Client: The target is large ribosomal subunit protein uL23, from Bacillota.

Target sequence: MRLPQDIILKPHITEKSNMEIAAGKYTFVVDINSTKTEIKKAVEALFSVKVLQVNTMKYEGKVKRNGVHEGPRADWKKAVVKIDTDPKPESYLTKGGKAVSNNKKYKSSIEEFGVAQ

Starting minibinder sequence: SIVREFLRELVRAAEREPRMREDAEVFRRIYDSGEIDLRELRRELKISLEKWKRPALYNPRIFRVYIYMLAVLGAVEKQMEAEAAQ

Here is the predicted structure of the unmutated complex.
Amino acid sequence: MRLPQDIILKPHITEKSNMEIAAGKYTFVVDINSTKTEIKKAVEALFSVKVLQVNTMKYEGKVKRNGVHEGPRADWKKAVVKIDTDPKPESYLTKGGKAVSNNKKYKSSIEEFGVAQ
Amino acid sequence: SIVREFLRELVRAAEREPRMREDAEVFRRIYDSGEIDLRELRRELKISLEKWKRPALYNPRIFRVYIYMLAVLGAVEKQMEAEAAQ
């Protein structure tokens, strides 16, 4: 049951992560046991983007050695995913030119993080 | 089929989210119809994805269902491409 939808759990939205979107970086909370490769493939499959790099970071949930009566706070993992904002094949001229694609259909952004005015 | 299995998981997830009851009912109907109409499913998925795109950013439970919708849409589009190639 290691489907893309089971790897990408939620967006991690902070002022810093929002600023990184301009550099093509998107931050997610991911399954604690996921690998960078699994995260890359999941993001590519779900959002139709080309992933260039994945950096992961594990965080403690907050409990120390004897969290006797709290236990439900688990560690979590953050992934910063850098995408190709100018995907190569036929999308290099963007919308100014007609999109004449031969086989690649990568988007230049993850639309869900886009800000409409 | 992959579409049917993914759709089943979407329906179950959407049914657990009260805010998405109307969406869940639509997906349940399509799932229960026996033959999944891929064009209808794609259309309904796109409507729901647009409706929930912004709330999903700020609500983890809605995001969860949203991700399942993306997964089903991807499977639908892949299957439609394969059928068109034949």

Consultant: Every structure and every effect on binding here is a computational judgment of a predicted interface, not a measurement.

Client: Binder F63, on helix 4, rests against target I8, L9, K10 and P11. What does F63Q do to affinity?

Consultant: It lowers predicted affinity sharply, leaving no reliable binding pose. Polar glutamine probably cannot replace the ring's broad nonpolar surface. The starting design remains the parent sequence, the best so far, on which each candidate is built.

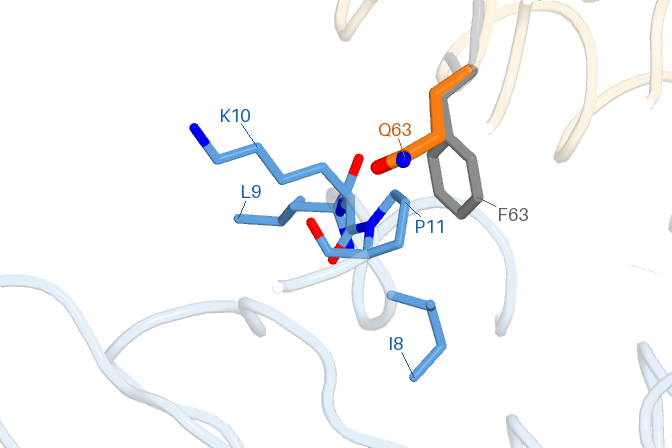
F63Q is overlaid on the parent's pose beside target I8, L9, K10 and P11, with the old side chain gray, the new orange and the target's residues blue. Here and below, any dashes link polar atoms that lie close in one sampled model; a bond that most other predictions lack is treated as absent in the text.

Client: On helix 4, I67 touches target Q5 and L46, L70 touches target F47, and A71 touches target Q5. Suppose I67V, L70F and A71S are introduced. What happens?

Consultant: Binding is expected to weaken greatly, and no clear pose emerges. Shrinking one side chain, enlarging another and making a third polar may spoil the helix's fit.

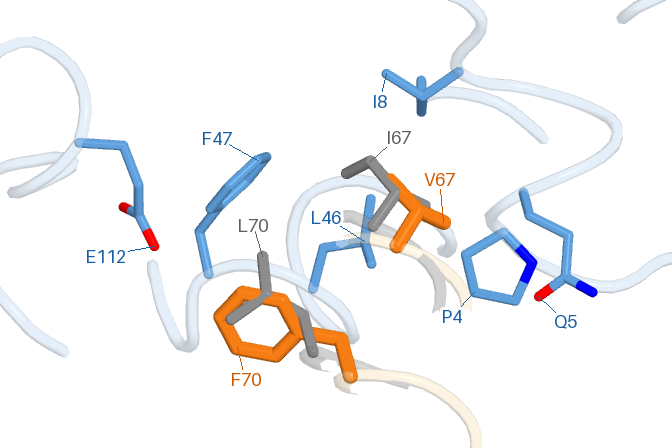
I67V and L70F appear with target Q5, L46 and F47.

Client: Binder K53 and Y66 contact target E112, Y66 with a hydrogen bond. Binder R64 bonds to target Q5's backbone and forms a salt bridge with target D6. Is a candidate with K53F, R64H and Y66V predicted to be better?

Consultant: No, far worse, with its placement uncertain. Giving up several polar interactions at once is a plausible cause.

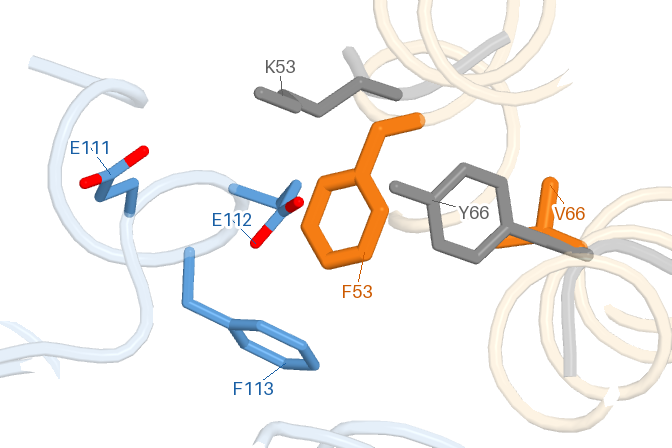
K53F and Y66V are shown near target E111, E112 and F113.

Client: Binder F6 touches target L3, binder R54 has no steady partner, and binder F63 covers target I8 through P11. Are F6L, R54H and F63D bad news?

Consultant: Yes, very bad for predicted binding, and the pose is unresolved. A charge in place of the ring probably hurts, in keeping with F63Q, though the other edits may contribute.

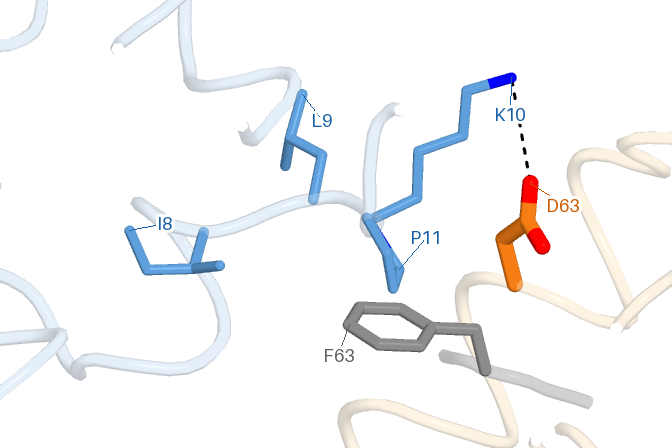
F63D is drawn with target I8, L9, K10 and P11.

Client: Binder Y68 lies against target Q5. I need a binder at least as good as the parent sequence. Does Y68H clear that bar?

Consultant: Yes, it is predicted to surpass it. Histidine still meets target Q5, while binder K53 gains packing and a salt bridge with target E111, and R64 gains a hydrogen bond to target L9's backbone. The smaller ring may let the binder settle more favorably. Y68H joins the parent sequence.

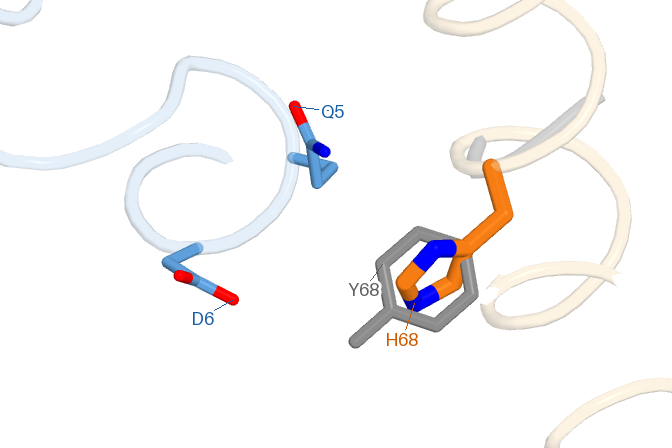
Y68H appears beside target Q5 and D6.

Client: K53, on helix 3, now touches target E111 and E112, pairing its charge with E111. What does K53M do to affinity?

Consultant: Computed affinity falls steeply, with no dependable pose. In this parent sequence, the acidic patch may rely on that lysine for a positive partner.

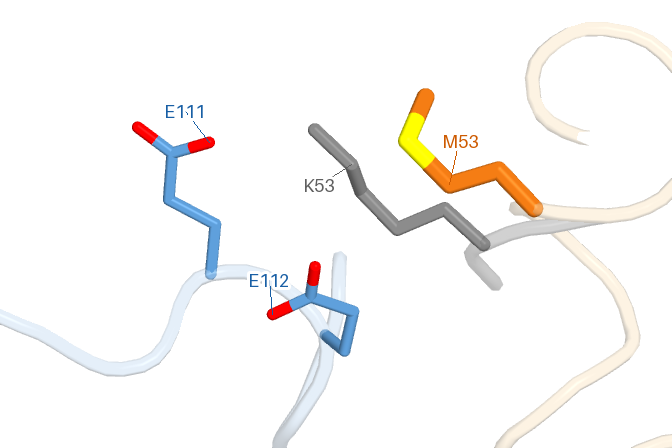
K53M is shown with target E111 and E112.

Client: Binder R54 grazes target A116, A71 meets target Q5, and binder E81 has no steady contact. Suppose R54M, A71I and E81F go in?

Consultant: Predicted binding weakens greatly, and the binder finds no definite placement. Branched isoleucine may crowd the space alanine occupies, but its effect is not isolated.

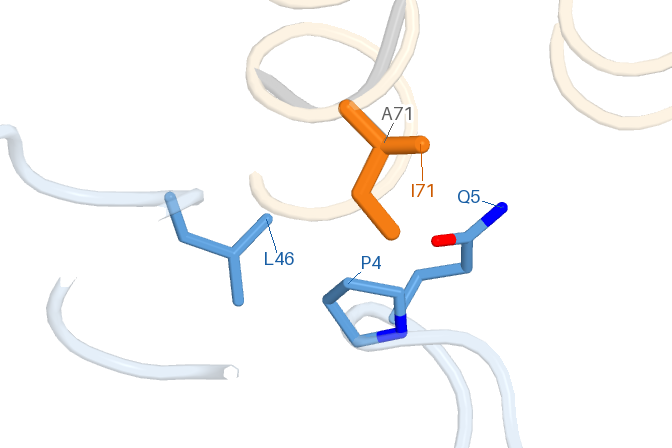
A71I is overlaid on the parent's pose near target P4, Q5 and L46.

Client: Binder A56 has no steady partner, Y58 brushes target I13, and A71 meets target Q5. Is the candidate with A56I, Y58F and A71M the better binder?

Consultant: No, it is predicted worse. I56 reaches target E112, F58 makes no lasting contact, and M71 touches target P4 and L46. However, R64 loses its backbone bonds to target I8 and L9, and I67 leaves target I8. The added bulk may displace helix 4.

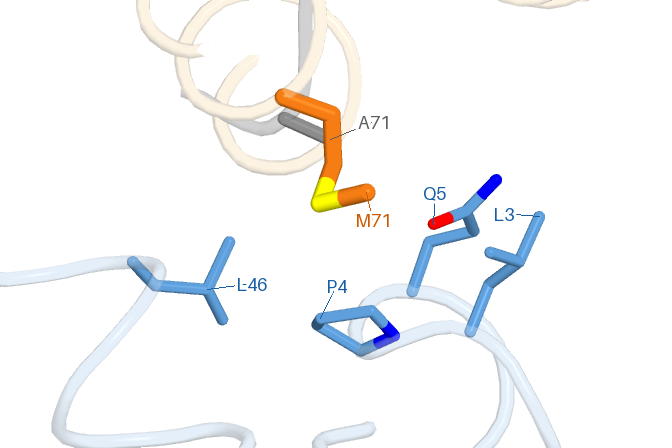
A71M is drawn with target L3, P4, Q5 and L46.

Client: Binder F63 touches target L9 through P11, R64 bonds to the backbone of target Q5, I8 and L9, and I67 contacts target Q5, I8, L46 and F47. Are F63V, R64E and I67T bad news?

Consultant: Yes, modelled binding is far poorer, without a trustworthy pose. Valine and threonine offer less nonpolar surface, and glutamate cannot donate arginine's hydrogen bonds. Any of these could matter.

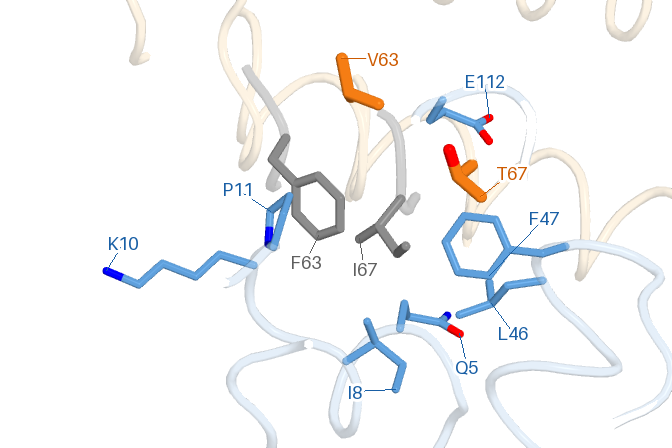
I67T and F63V are overlaid on the parent's pose near target I8, K10, P11, L46 and F47.

Client: Binder I2 has no steady contact, L57 touches target P11, I13 and F113, and L70 touches target L46 and F47. Does a candidate with I2M, L57I and L70K at least match the parent sequence?

Consultant: Yes, and its predicted binding is better. M2 remains unengaged, and I57 meets target I13 and E112. K70 keeps leucine's contacts and adds a salt bridge to target E112, despite positive target K107 nearby. Lysine's hydrocarbon stem and charged tip may suit this boundary between nonpolar and acidic surfaces, though the edits share the credit. K53 stops packing against target E111, and I67 against target I8. All three edits carry forward.

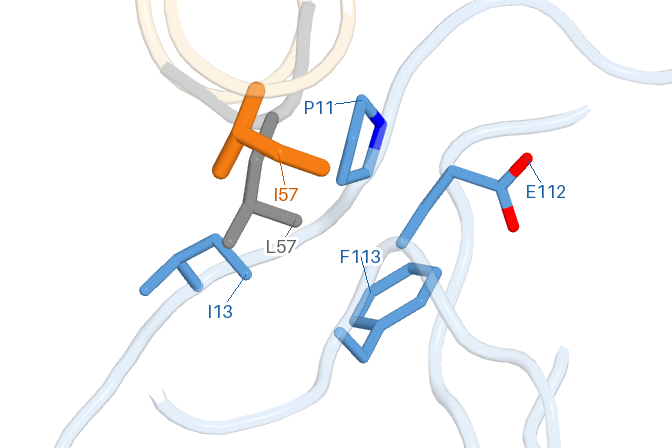
L57I appears with target P11, I13, E112 and F113.

Client: Binder S48 and R54 lack steady partners, while Y66 leans on target E112 and hydrogen-bonds to it. What do S48T, R54K and Y66R do to affinity?

Consultant: They lower it in the prediction. R66 forms a salt bridge with target E112, K54 grazes target Q117, and T48 stays unengaged. K53 shifts from target E112 to E111 and F63 reaches target F28, but R64 loses its bond to target L9. Another charge pair may not make up for tyrosine's fit.

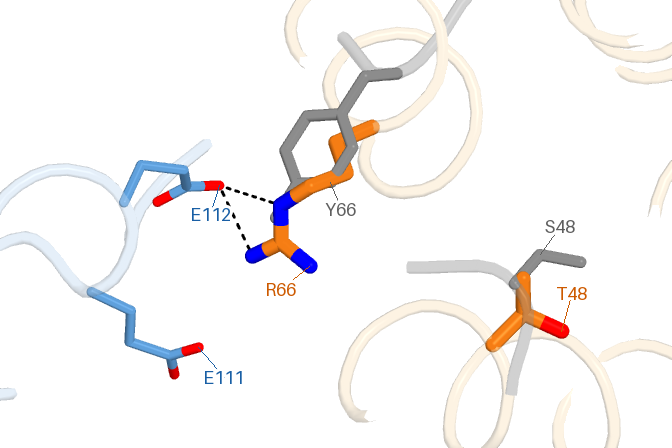
Y66R and S48T are shown with target E111 and E112.

Client: Binder R64 bonds to the backbone of target Q5, I8 and L9, and also rests on that leucine. Suppose R64N is introduced?

Consultant: Binding is expected to weaken. N64 holds no steady target contact. Asparagine can donate hydrogen bonds, but is probably too short to reach that backbone.

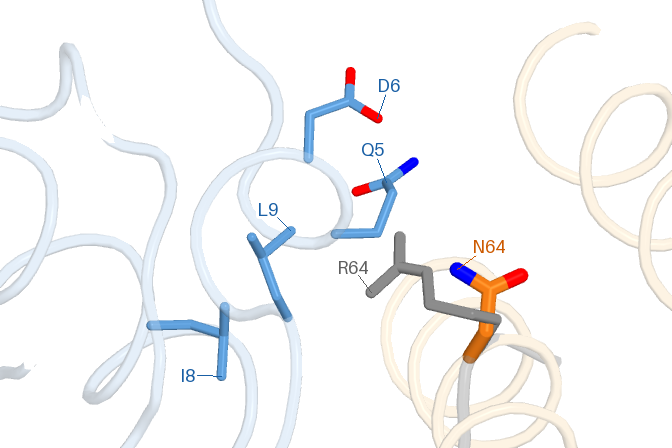
R64N is drawn beside target Q5, D6, I8 and L9.

Client: Binder E9 has no steady partner, K53 touches target E112, and I57 touches target I13 and E112. Is the candidate with E9L, K53M and I57L predicted to be better?

Consultant: Yes, predicted better, and it becomes the parent sequence. Binder L9 skims target L3 and Q5. M53 and L57 keep the earlier contacts and both add target V115, whose backbone gains a hydrogen bond from binder R54. K53M, damaging alone earlier, may be acceptable now that binder K70 supplies a positive charge to the acidic patch. That is an inference, since these edits come together.

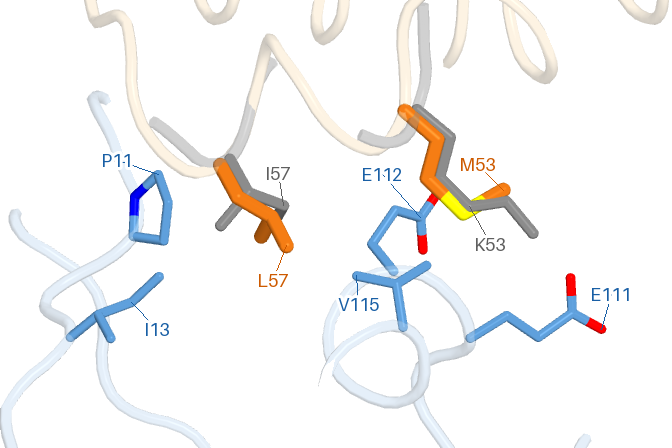
I57L and K53M appear with target I13, E111, E112 and V115.

Client: Binder F6 touches target L3, binder A56 has no steady contact, and L57 meets target I13, E112 and V115. Are F6I, A56V and L57F bad news?

Consultant: Yes, predicted binding is much worse. I6 still touches target L3, and V56 finds no partner. F57 adds target P11 and F113 but gives up V115, while A71 loses target Q5. The larger ring may shift the binder, so touching more residues need not mean fitting better.

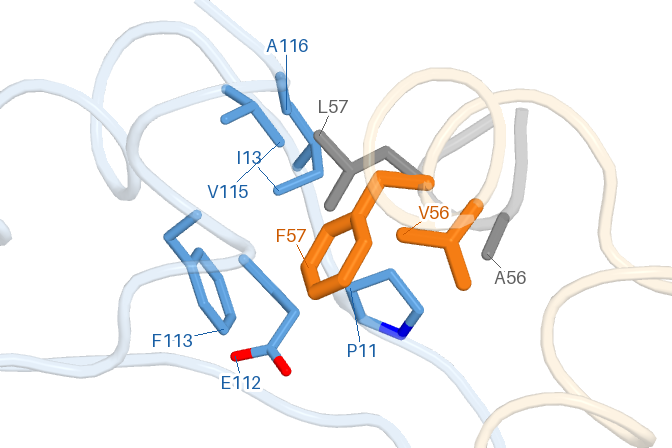
L57F and A56V are shown near target P11, I13, E112, F113 and V115.

Client: Binder L9 skims target L3 and Q5, M53 touches target E112 and V115, and K70 spans target L46, F47 and E112. Does a candidate with L9V, M53A and K70S hold level with the parent sequence?

Consultant: No, it is predicted to fall far short, with no settled pose. The shorter side chains probably sacrifice both packing and the salt bridge.

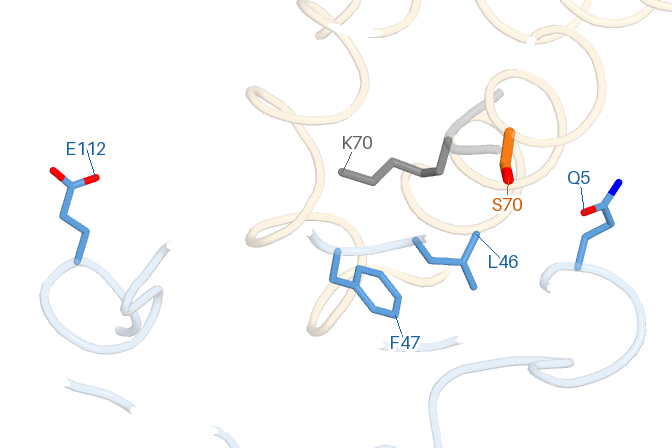
K70S is drawn with target Q5, L46, F47 and E112.

Client: Binder A56 and P60 have no steady contacts here, and A71 touches target Q5. What do A56F, P60Y and A71N do to affinity?

Consultant: They cut computed affinity heavily and leave the pose in doubt. Crowding or the loss of proline at the start of helix 4 could contribute, but the contacts do not identify the cause.

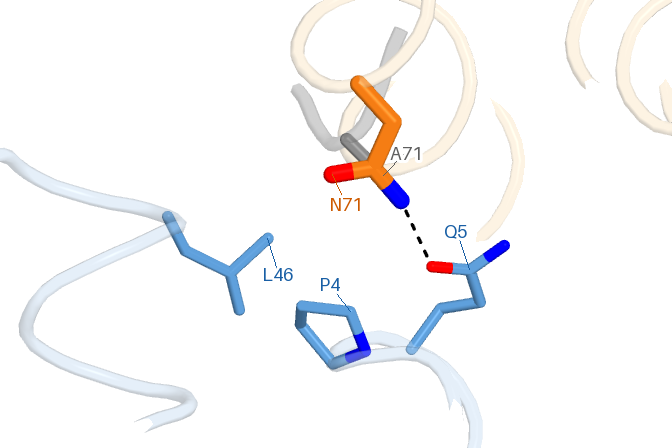
A71N appears near target P4, Q5 and L46.

Client: Binder L9 brushes target L3 and Q5, I67 meets target Q5 and L46, and K70 lies across target L46 and F47 while pairing with E112. Suppose L9A, I67L and K70Y go in?

Consultant: Binding is expected to be far weaker, and no convincing pose appears. Tyrosine cannot keep the salt bridge, and leucine's different branching may fit poorly at position 67.

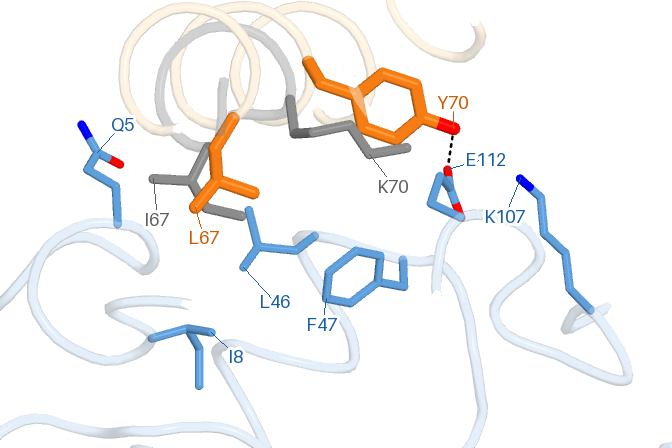
I67L and K70Y are shown with target Q5, L46, F47, K107 and E112.

Client: F6, on binder helix 1, contacts target L3, while binder E25 and S48 have no steady partners. Is the candidate with F6M, E25R and S48A the better binder?

Consultant: No, it is predicted far worse. M6 only grazes target Q5, and R25 and A48 remain unengaged. R64 loses its bond to target L9, and A71 loses target Q5. The aromatic ring may help brace this edge, though the other edits could act indirectly.

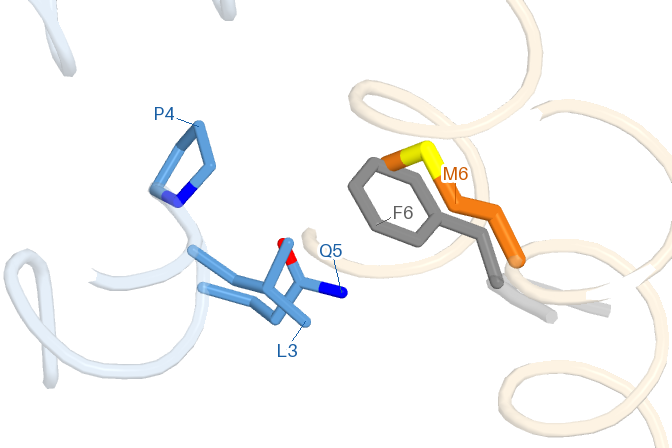
F6M is drawn beside target L3, P4 and Q5.

Client: Binder K70 touches target L46 and F47 and pairs with target E112, close to target K107. I need binding at least as good as the parent sequence's. Does K70R clear that bar?

Consultant: Yes, predicted binding is about the same. Arginine keeps those interactions, and binder R54 adds packing against target V115. Either long, positive side chain seems to serve. The parent sequence keeps K70.

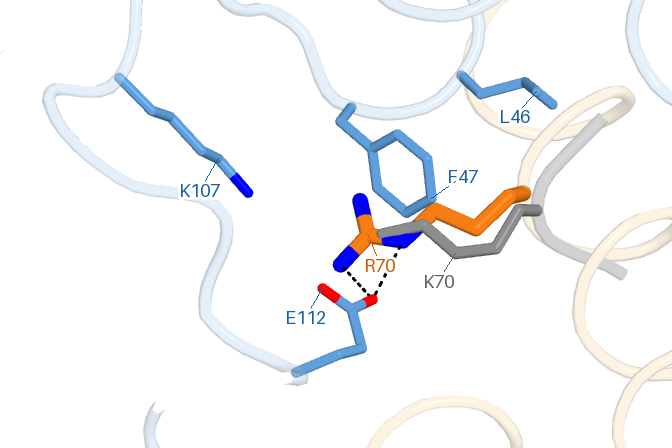
K70R appears with target L46, F47, K107 and E112.

Client: Which design is best overall?

Consultant: The one carrying I2M, E9L, K53M, Y68H and L70K, with position 57 back to leucine. Its predicted binding is far better than the starting design's, and its interface is modelled with confidence.

Final sequence: SMVREFLRLLVRAAEREPRMREDAEVFRRIYDSGEIDLRELRRELKISLEKWMRPALYNPRIFRVYIHMKAVLGAVEKQMEAEAAQ

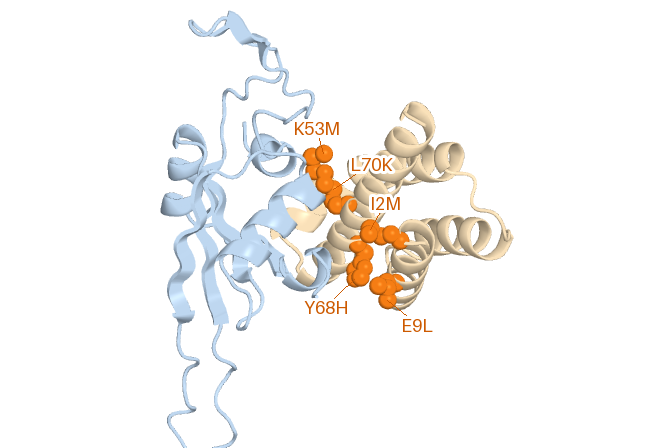
The final complex shows the target in pale blue, the binder in pale orange and side chains that differ from the start as orange spheres.

Client: What does this target want from a binder?

Consultant: The predictions favor an interface centered on binder helix 4. Single edits support aromatic F63 against target I8 through P11, a long hydrogen-bond donor like R64 for the backbone of target Q5, I8 and L9, and histidine over tyrosine at 68. At binder position 70, lysine or arginine can cover target L46 and F47 while reaching E112.

Grouped edits give less certain support to keeping binder Y66 against target E112, I67 against target L46, small A71 against target Q5, and aromatic F6 against target L3. On helix 3, the predictions favor nonpolar M53 and L57 beside target E112 and V115.

They argue against polar replacements at 63, shortening 64, adding bulk at 71, and removing the positive charge at 53 while position 70 offers none to the target's acidic patch.